Researcher: The target is the FAD assembly factor SdhE from Reyranella sp.: MSADTDLETRRKRLLYRSTYRGNKENDILLGQFARAHLGEFGAAELDQYERLLAVGDNDIYDWVSGKVEVPADQDSPVVRKLLAFRVRF

The starting binder is an antibody Fv: VH: QVQLVQSGAEVKETGESLNISCKVSGNSLVNSIFSWVRQMPGNGLEWMGRISSHNGDTNYRPSFQGHVTISADKSTSTAYLQWRSLKASDTAMYYCARQPSYNSPDYEDPDPHIIWGQGTMVTVSS VL: EIVMTQSPLTLPVTPGAPASISCRSSQSDVESDDLSIADWYLQKPGQSPQLLIYLTDSLYSGVPDRFSGSGSGTDFTLKISRVEAEDVGVYYCMQDFLYLDFGQGTRLEIK

Backbone model:
Amino acid sequence: MSADTDLETRRKRLLYRSTYRGNKENDILLGQFARAHLGEFGAAELDQYERLLAVGDNDIYDWVSGKVEVPADQDSPVVRKLLAFRVRF
Amino acid sequence: QVQLVQSGAEVKETGESLNISCKVSGNSLVNSIFSWVRQMPGNGLEWMGRISSHNGDTNYRPSFQGHVTISADKSTSTAYLQWRSLKASDTAMYYCARQPSYNSPDYEDPDPHIIWGQGTMVTVSS
Amino acid sequence: EIVMTQSPLTLPVTPGAPASISCRSSQSDVESDDLSIADWYLQKPGQSPQLLIYLTDSLYSGVPDRFSGSGSGTDFTLKISRVEAEDVGVYYCMQDFLYLDFGQGTRLEIK
């Protein structure tokens, strides 16, 4: 299996994990974010994103809304892109 | 292995209330997303909304917001679609569909596990 | 809401011949590096819908490999390399953005 095939399979898996969390606001936010960005992510960015998806919905909401600062051990270029992302309606 | 069984066909009059159900049978994940899809006679598929069973979050297509209520009972793995007051235009086949909620990093399979119920025909006479 | 526009709406096909169904999304602001995502469903006569293709080009478990999907930007295509009698039914494309938006359906018929 080629490295490109592995990345494509990983992107599909992460897209499903982004879109179907079962939290309305985060499904919309992360689903749109993934559609816009996963195609450009290499292995390092996919690692950062997968770590982000392991975070609970309340924490993600608190970060995106500005209620709580992102902890230093969770800060990453991918998280910063998420904070700058604007959901479309 | 996992199946969705919907409640039986209904013949109702305009203005009556109705609650139809969709039950997951077999060994299923507790955390599920249920969708309701309407198909009016001779027409295509129309998604009405969905509910996440673990937290009760709903997302309605705006045209159905306020007309129907989608709910779920986590303990019985059952989703519901409810009308307070039926209209003749509610005559349709109603399907439910279920997929797991991916709110845990432990999901290994990238394939969807979407399953569909057999449909519930609702006929509303004026 | 996104409008998914299918073409053709009725598709008569000789058994064994190929078939192609197009779907266009009204989604605007699609960048060249965005993932182009749509799903395809088949509803056979008297049956519930069944998933054929997810994430534009991934074949769902148990679906014959004569089915394939592709997409670029807002345009998506479902292809059947050799139509069989069991393929009769209505085909729907779908995009899950804010809501699940189905196309109007394409009825595949054997002539």

Where does it sit?

Modeller: Against helical target residues, including K12, Y16, K24 and R35, and loop residues Y20 to N23, F85 and R88. Binder residues carry HC or LC for heavy or light chain, numbered sequentially along each; unprefixed residues are the target's. All structures and outcomes here are computed, not measured. Each variant is compared with the parent, the best design so far.

Researcher: Does LC L35I hold the target more firmly?

Modeller: No, just as firmly by prediction, so the parent stays. This CDR-L1 residue keeps its backbone hydrogen bond with R35, while its packing shifts from R35 and G39 to L38.

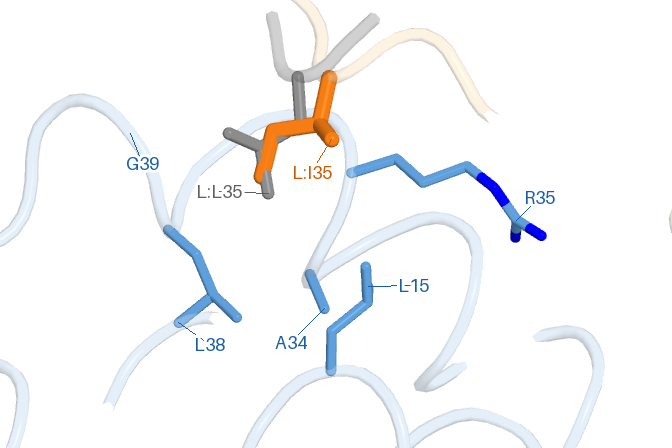
LC L35I near target R35, L38 and G39, with the old side chain gray, the new one orange and target residues blue. In every panel, a dashed line is a polar contact in that particular model; a bond that most other predictions lack is treated as absent in the text.

Researcher: Do HC D57G, HC Y102L, HC Y107L and LC D33L together weaken the interaction?

Modeller: Yes, it is predicted to weaken, and they are dropped. Glycine in CDR-H2 gives up aspartate's packing and hydrogen bond with K24, and LC L35 loses its backbone bond to R35. Both CDR-H3 leucines keep the tyrosines' contacts. The lost bonds may outweigh removing acidic side chains near E25 and E40, but no mutation is isolated.

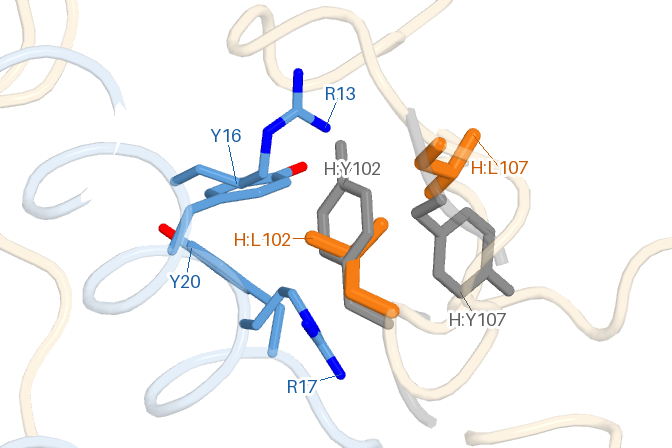
HC Y102L and HC Y107L with target R13, Y16, R17 and Y20.

Researcher: What's the verdict on HC V30T?

Modeller: Neutral: predicted binding is unchanged, and valine stays. Neither side chain makes lasting contact with the target.

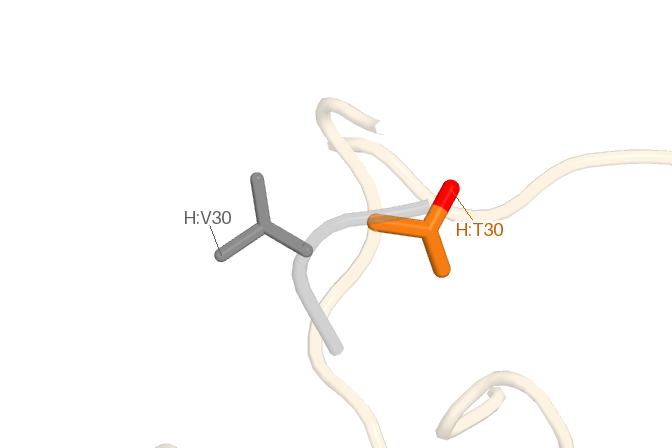
HC V30T, with no target residue close enough to draw.

Researcher: Does HC E108V strengthen or weaken the complex?

Modeller: Neither, as modelled, so it isn't kept. The CDR-H3 glutamate only grazes R13, and valine loses even that. The charge apparently contributes little.

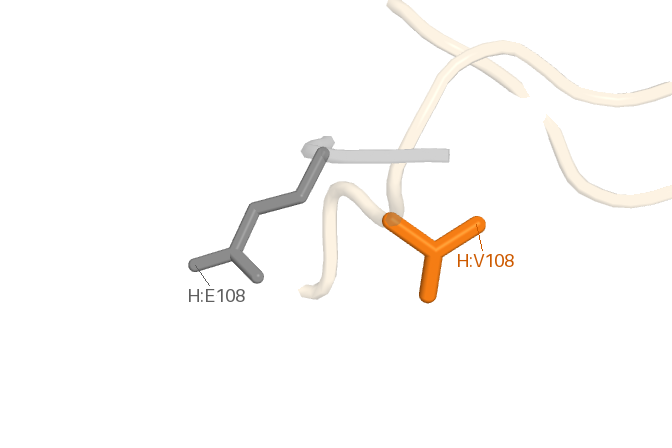
HC E108V, with the old binder laid onto the new pose and no target residue close enough to draw.

Researcher: Tell me plainly whether LC D34W helps or harms binding.

Modeller: It is predicted to help, and becomes the parent. Aspartate in CDR-L1 only brushes R35 and A36, whereas tryptophan lies against both, plus Q32, F85 and R88. The broad ring plausibly supplies contact this parent lacks, although HC H54 slips off G22.

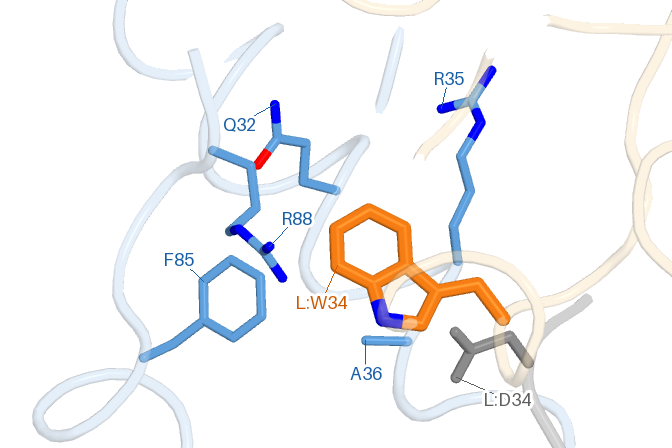
LC D34W with target Q32, R35, A36, F85 and R88.

Researcher: Would HC Y102T be a gain or a loss?

Modeller: A predicted gain, and it is carried forward. Tyrosine rests on R17 and shares a backbone hydrogen bond with Y20. Threonine keeps both, adds packing on Y16 and Y20, and hydrogen-bonds to the backbone of R17, Y20 and R21. Its short reach probably places the hydroxyl well for those bonds, which leucine's side chain cannot make. HC H54 also returns to G22 and HC Y107 meets Y16, while HC R50 loses a salt bridge with D27.

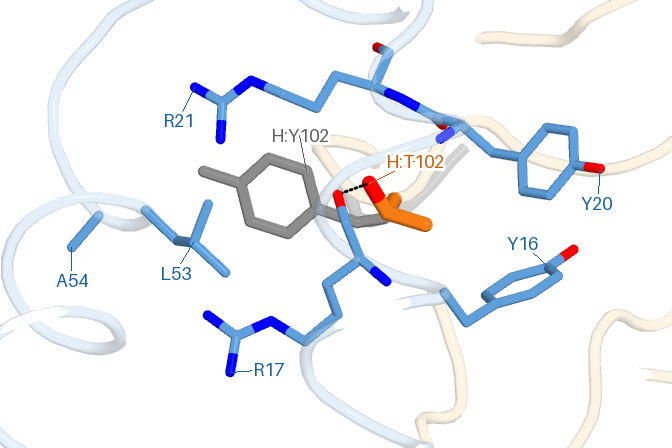
HC Y102T with target Y16, R17, Y20 and R21.

Researcher: Does LC D57N give a firmer hold than the parent's?

Modeller: No, the expected hold is the same, and the parent stands. In CDR-L2, a salt bridge with K12 becomes a hydrogen bond, suggesting a neutral polar partner is enough.

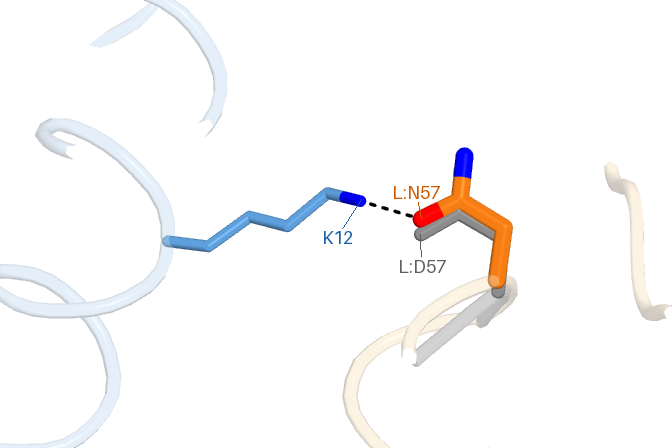
LC D57N beside target K12.

Researcher: Do HC I33W, LC W34N, LC L35S and LC D96Y weaken the interaction?

Modeller: Yes, greatly, in the prediction, so the set is discarded. The CDR-H1 tryptophan reaches N23, K24 and D27 but leaves Y20, while HC S52 and HC H54 stop packing on G22. Asparagine and serine shed most of their predecessors' contacts around R35, and the CDR-L3 tyrosine lacks aspartate's hydrogen bonds to Y20 and R35. Both patches are disturbed, so the blame can't be assigned.

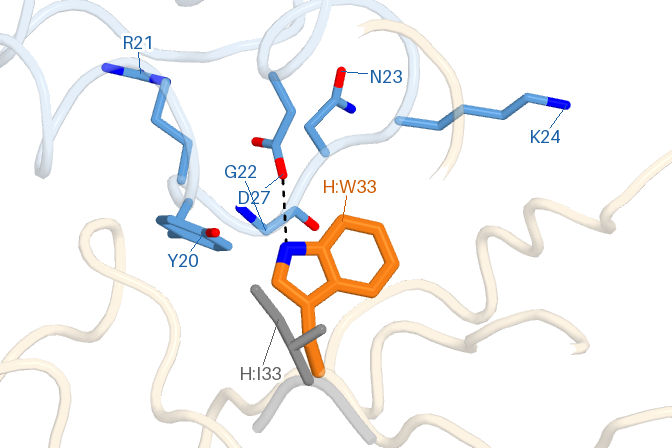
HC I33W with target Y20 through K24, and D27.

Researcher: What's the verdict on HC N59T, LC L35I, LC D57N and LC F97Y together?

Modeller: Favourable: predicted binding improves, making this the parent. LC Y97 leaves phenylalanine's place on Q32 to pack on R35 and hydrogen-bond to it. LC I35 adds another bond to R35, and LC I37 settles against it. LC N57 again hydrogen-bonds to K12, HC T59 eases off K24, and LC D96 and LC L98 lose contacts. A closer fit around R35 could explain the gain, but LC L35I and LC D57N are each neutral alone in earlier parents, and the other mutations aren't isolated.

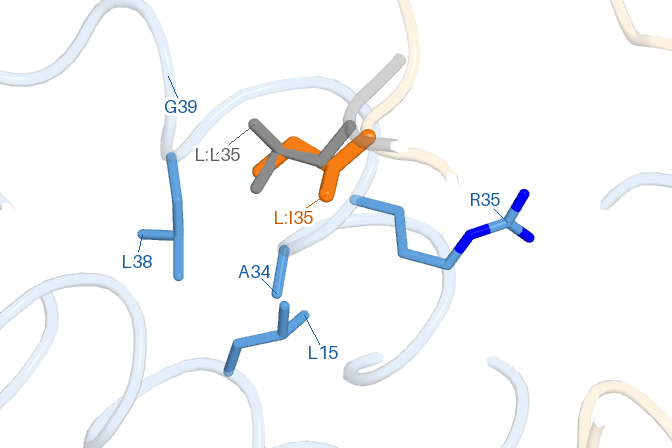
LC L35I with target L15, A34, R35, L38 and G39.

Researcher: Does LC I37V strengthen or weaken the complex?

Modeller: It is predicted to do neither, and isoleucine stays. The shorter valine keeps L15 but loses R35, and LC Y97's hydrogen bond to R35 goes too. Neither contact seems essential.

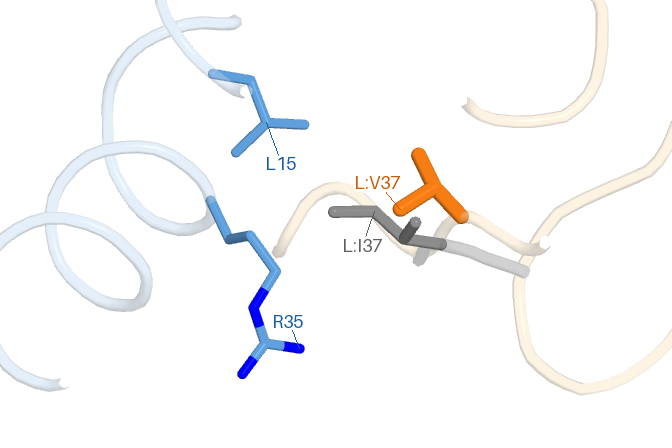
LC I37V with target L15 and R35.

Researcher: Plainly, does HC D109S help or harm?

Modeller: Neither, really, by prediction, so the parent is unchanged. Serine gives up aspartate's packing on R13, and HC S101 loses its bond to R21's backbone. As with HC E108V, contact with R13 looks dispensable.

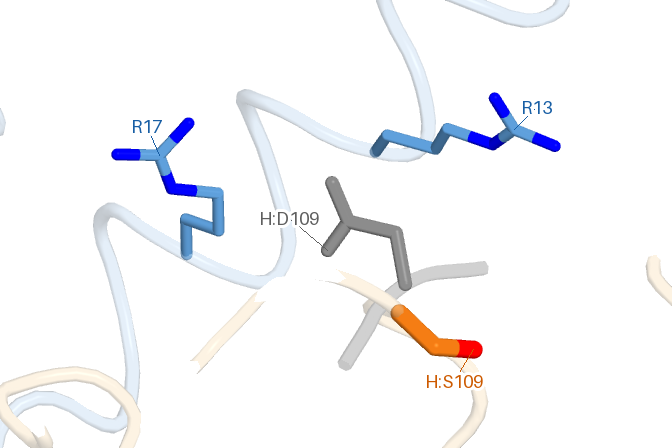
HC D109S near target R13 and R17.

Researcher: Would HC I33N, HC R50H, LC D96E and LC Y97I be a gain or a loss?

Modeller: A large predicted loss, and none is kept. Asparagine loses isoleucine's packing on Y20 and G22. Glutamate abandons Y20 for a salt bridge with K24, which histidine also touches, and LC I97 cannot hydrogen-bond to R35. CDR-H2 loses much of its hold on G22. The new K24 contacts apparently don't make up for loosening that loop, though the mutations can't be separated.

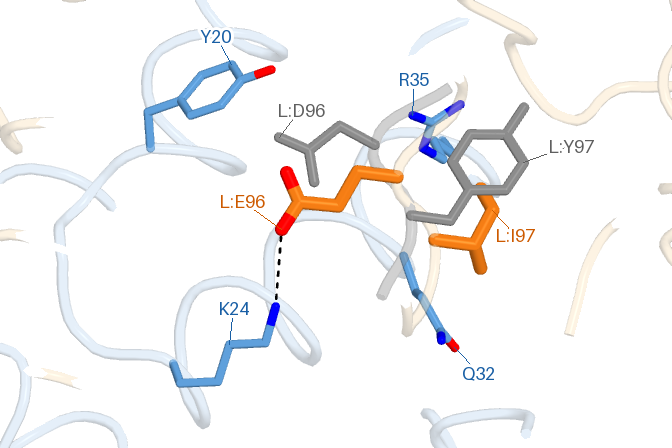
LC D96E and LC Y97I with target Y20, K24, Q32 and R35.

Researcher: Does LC W34D leave the target more firmly bound?

Modeller: No, about equally in the model, and tryptophan stays. Aspartate loses Q32 and F85, but now packs on R35 and A36 and forms a salt bridge with R88, which the original aspartate doesn't. Contacts nearby shift too. Charge pairing may substitute for the ring in this parent, so tryptophan's advantage seems to depend on its surroundings.

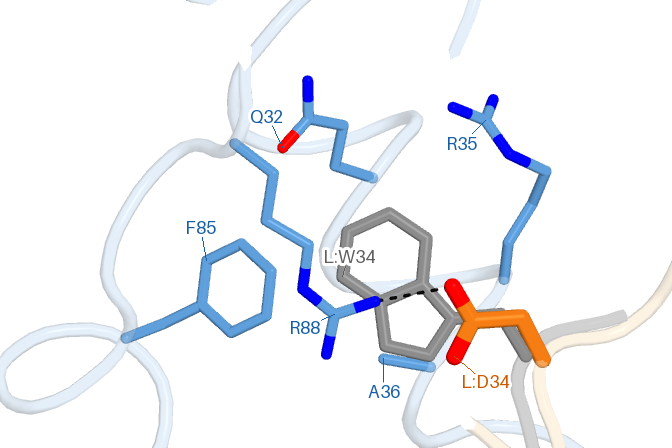
LC W34D with target Q32, R35, A36, F85 and R88.

Researcher: Does HC N103R weaken the interaction?

Modeller: No, it is predicted to be essentially unaffected, and asparagine stays. Arginine still packs on R21 and trades a hydrogen bond to target D57 for bonds to the backbone of L53 and A54. It also brings positive charge near R21, and HC T102 loses a bond there, so the effects may cancel.

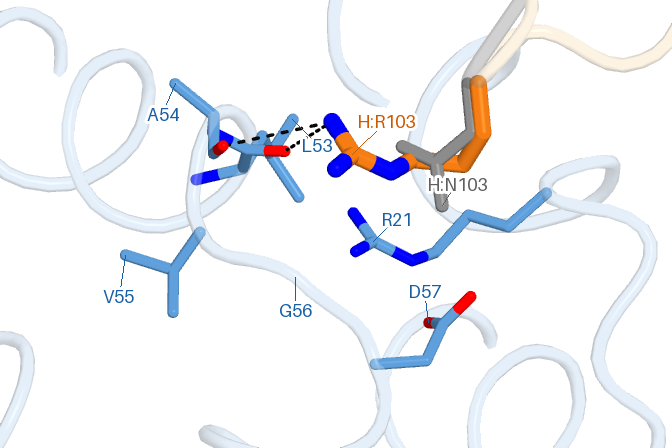
HC N103R with target R21 and L53 through D57.

Researcher: What's the verdict on LC L98A?

Modeller: Neutral for predicted binding, and not adopted. Leucine only skims I28 in this parent, so alanine has little contact to lose.

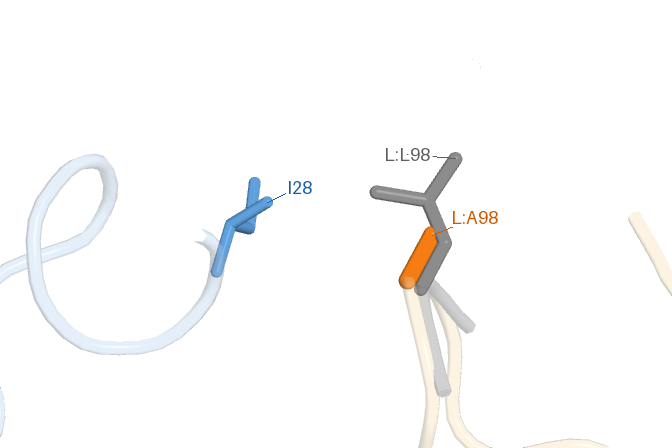
LC L98A near target I28.

Researcher: Do HC D57T, HC N103T, LC L55I and LC N57P strengthen or weaken the complex?

Modeller: They weaken it sharply in the prediction, and are dropped. HC T57 and neighbouring HC T58 lose their hydrogen bonds to K24, while HC T103 swaps the bond to target D57 for one to R21's backbone. In CDR-L2, isoleucine moves from K12 and L15 to Y16, and proline lacks asparagine's bond to K12. Loosening at both lysines is a plausible cause, without singling out any mutation.

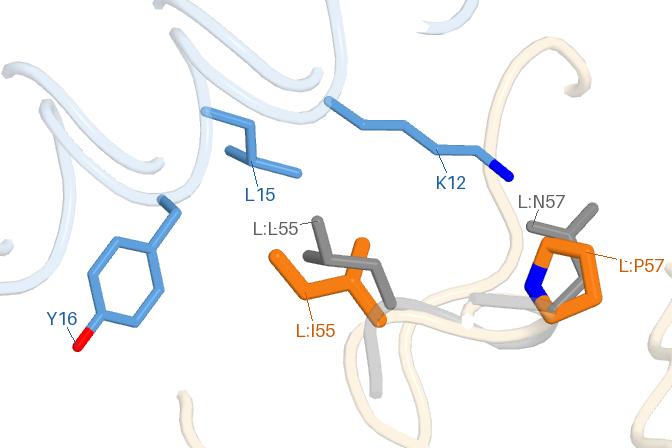
LC L55I and LC N57P with target K12, L15 and Y16.

Researcher: Does LC W34L help or harm?

Modeller: Neither, as computed, so tryptophan stays. Leucine covers the same residues except F85, and LC D33 gains a salt bridge with R88. A smaller hydrophobic side chain seems adequate here.

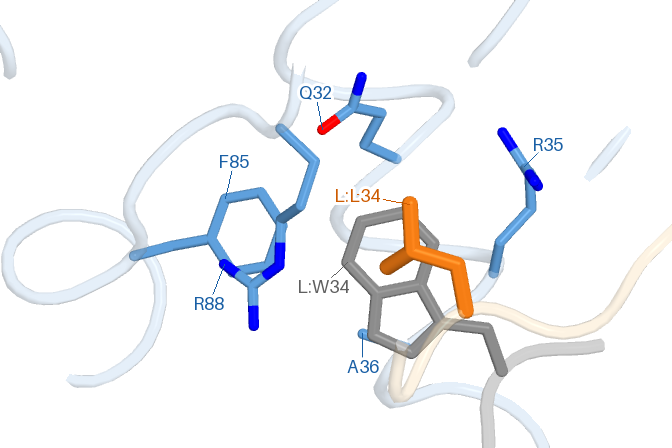
LC W34L with target Q32, R35, A36, F85 and R88.

Researcher: Which design is best overall?

Modeller: The one carrying HC N59T and HC Y102T with LC D34W, LC L35I, LC D57N and LC F97Y. Its interface is confidently modelled, and it is predicted to bind far better than the start: VH: QVQLVQSGAEVKETGESLNISCKVSGNSLVNSIFSWVRQMPGNGLEWMGRISSHNGDTTYRPSFQGHVTISADKSTSTAYLQWRSLKASDTAMYYCARQPSTNSPDYEDPDPHIIWGQGTMVTVSS VL: EIVMTQSPLTLPVTPGAPASISCRSSQSDVESDWISIADWYLQKPGQSPQLLIYLTNSLYSGVPDRFSGSGSGTDFTLKISRVEAEDVGVYYCMQDYLYLDFGQGTRLEIK

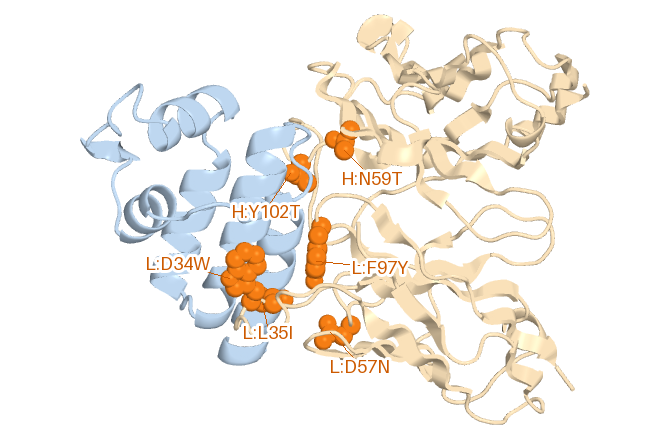
The whole final complex, with the target pale blue, the binder pale orange and side chains that differ from the start as orange spheres.

Researcher: So what does this target want from a binder?

Modeller: Along Y16 to G22, the predictions favor a small hydroxyl side chain at HC 102 that bonds to the target's backbone, with hydrophobic HC I33 against Y20 and G22 and LC D96 hydrogen-bonding to Y20. Around R35, they favor a side chain at LC 34 that engages the surface out to R88: tryptophan, or in the improved parent leucine or a salt-bridging aspartate. The best design supports it with aliphatic LC 35 and LC 37 and tyrosine at LC 97. K12 accepts either aspartate or asparagine at LC 57.

Avoid combinations that replace HC I33 and LC D96, or strip HC D57's bond to K24. These accompany the predicted losses, though only within grouped mutations. The substitutions at HC 30, HC 108, HC 109 and LC 98 suggest little to gain or lose at those positions.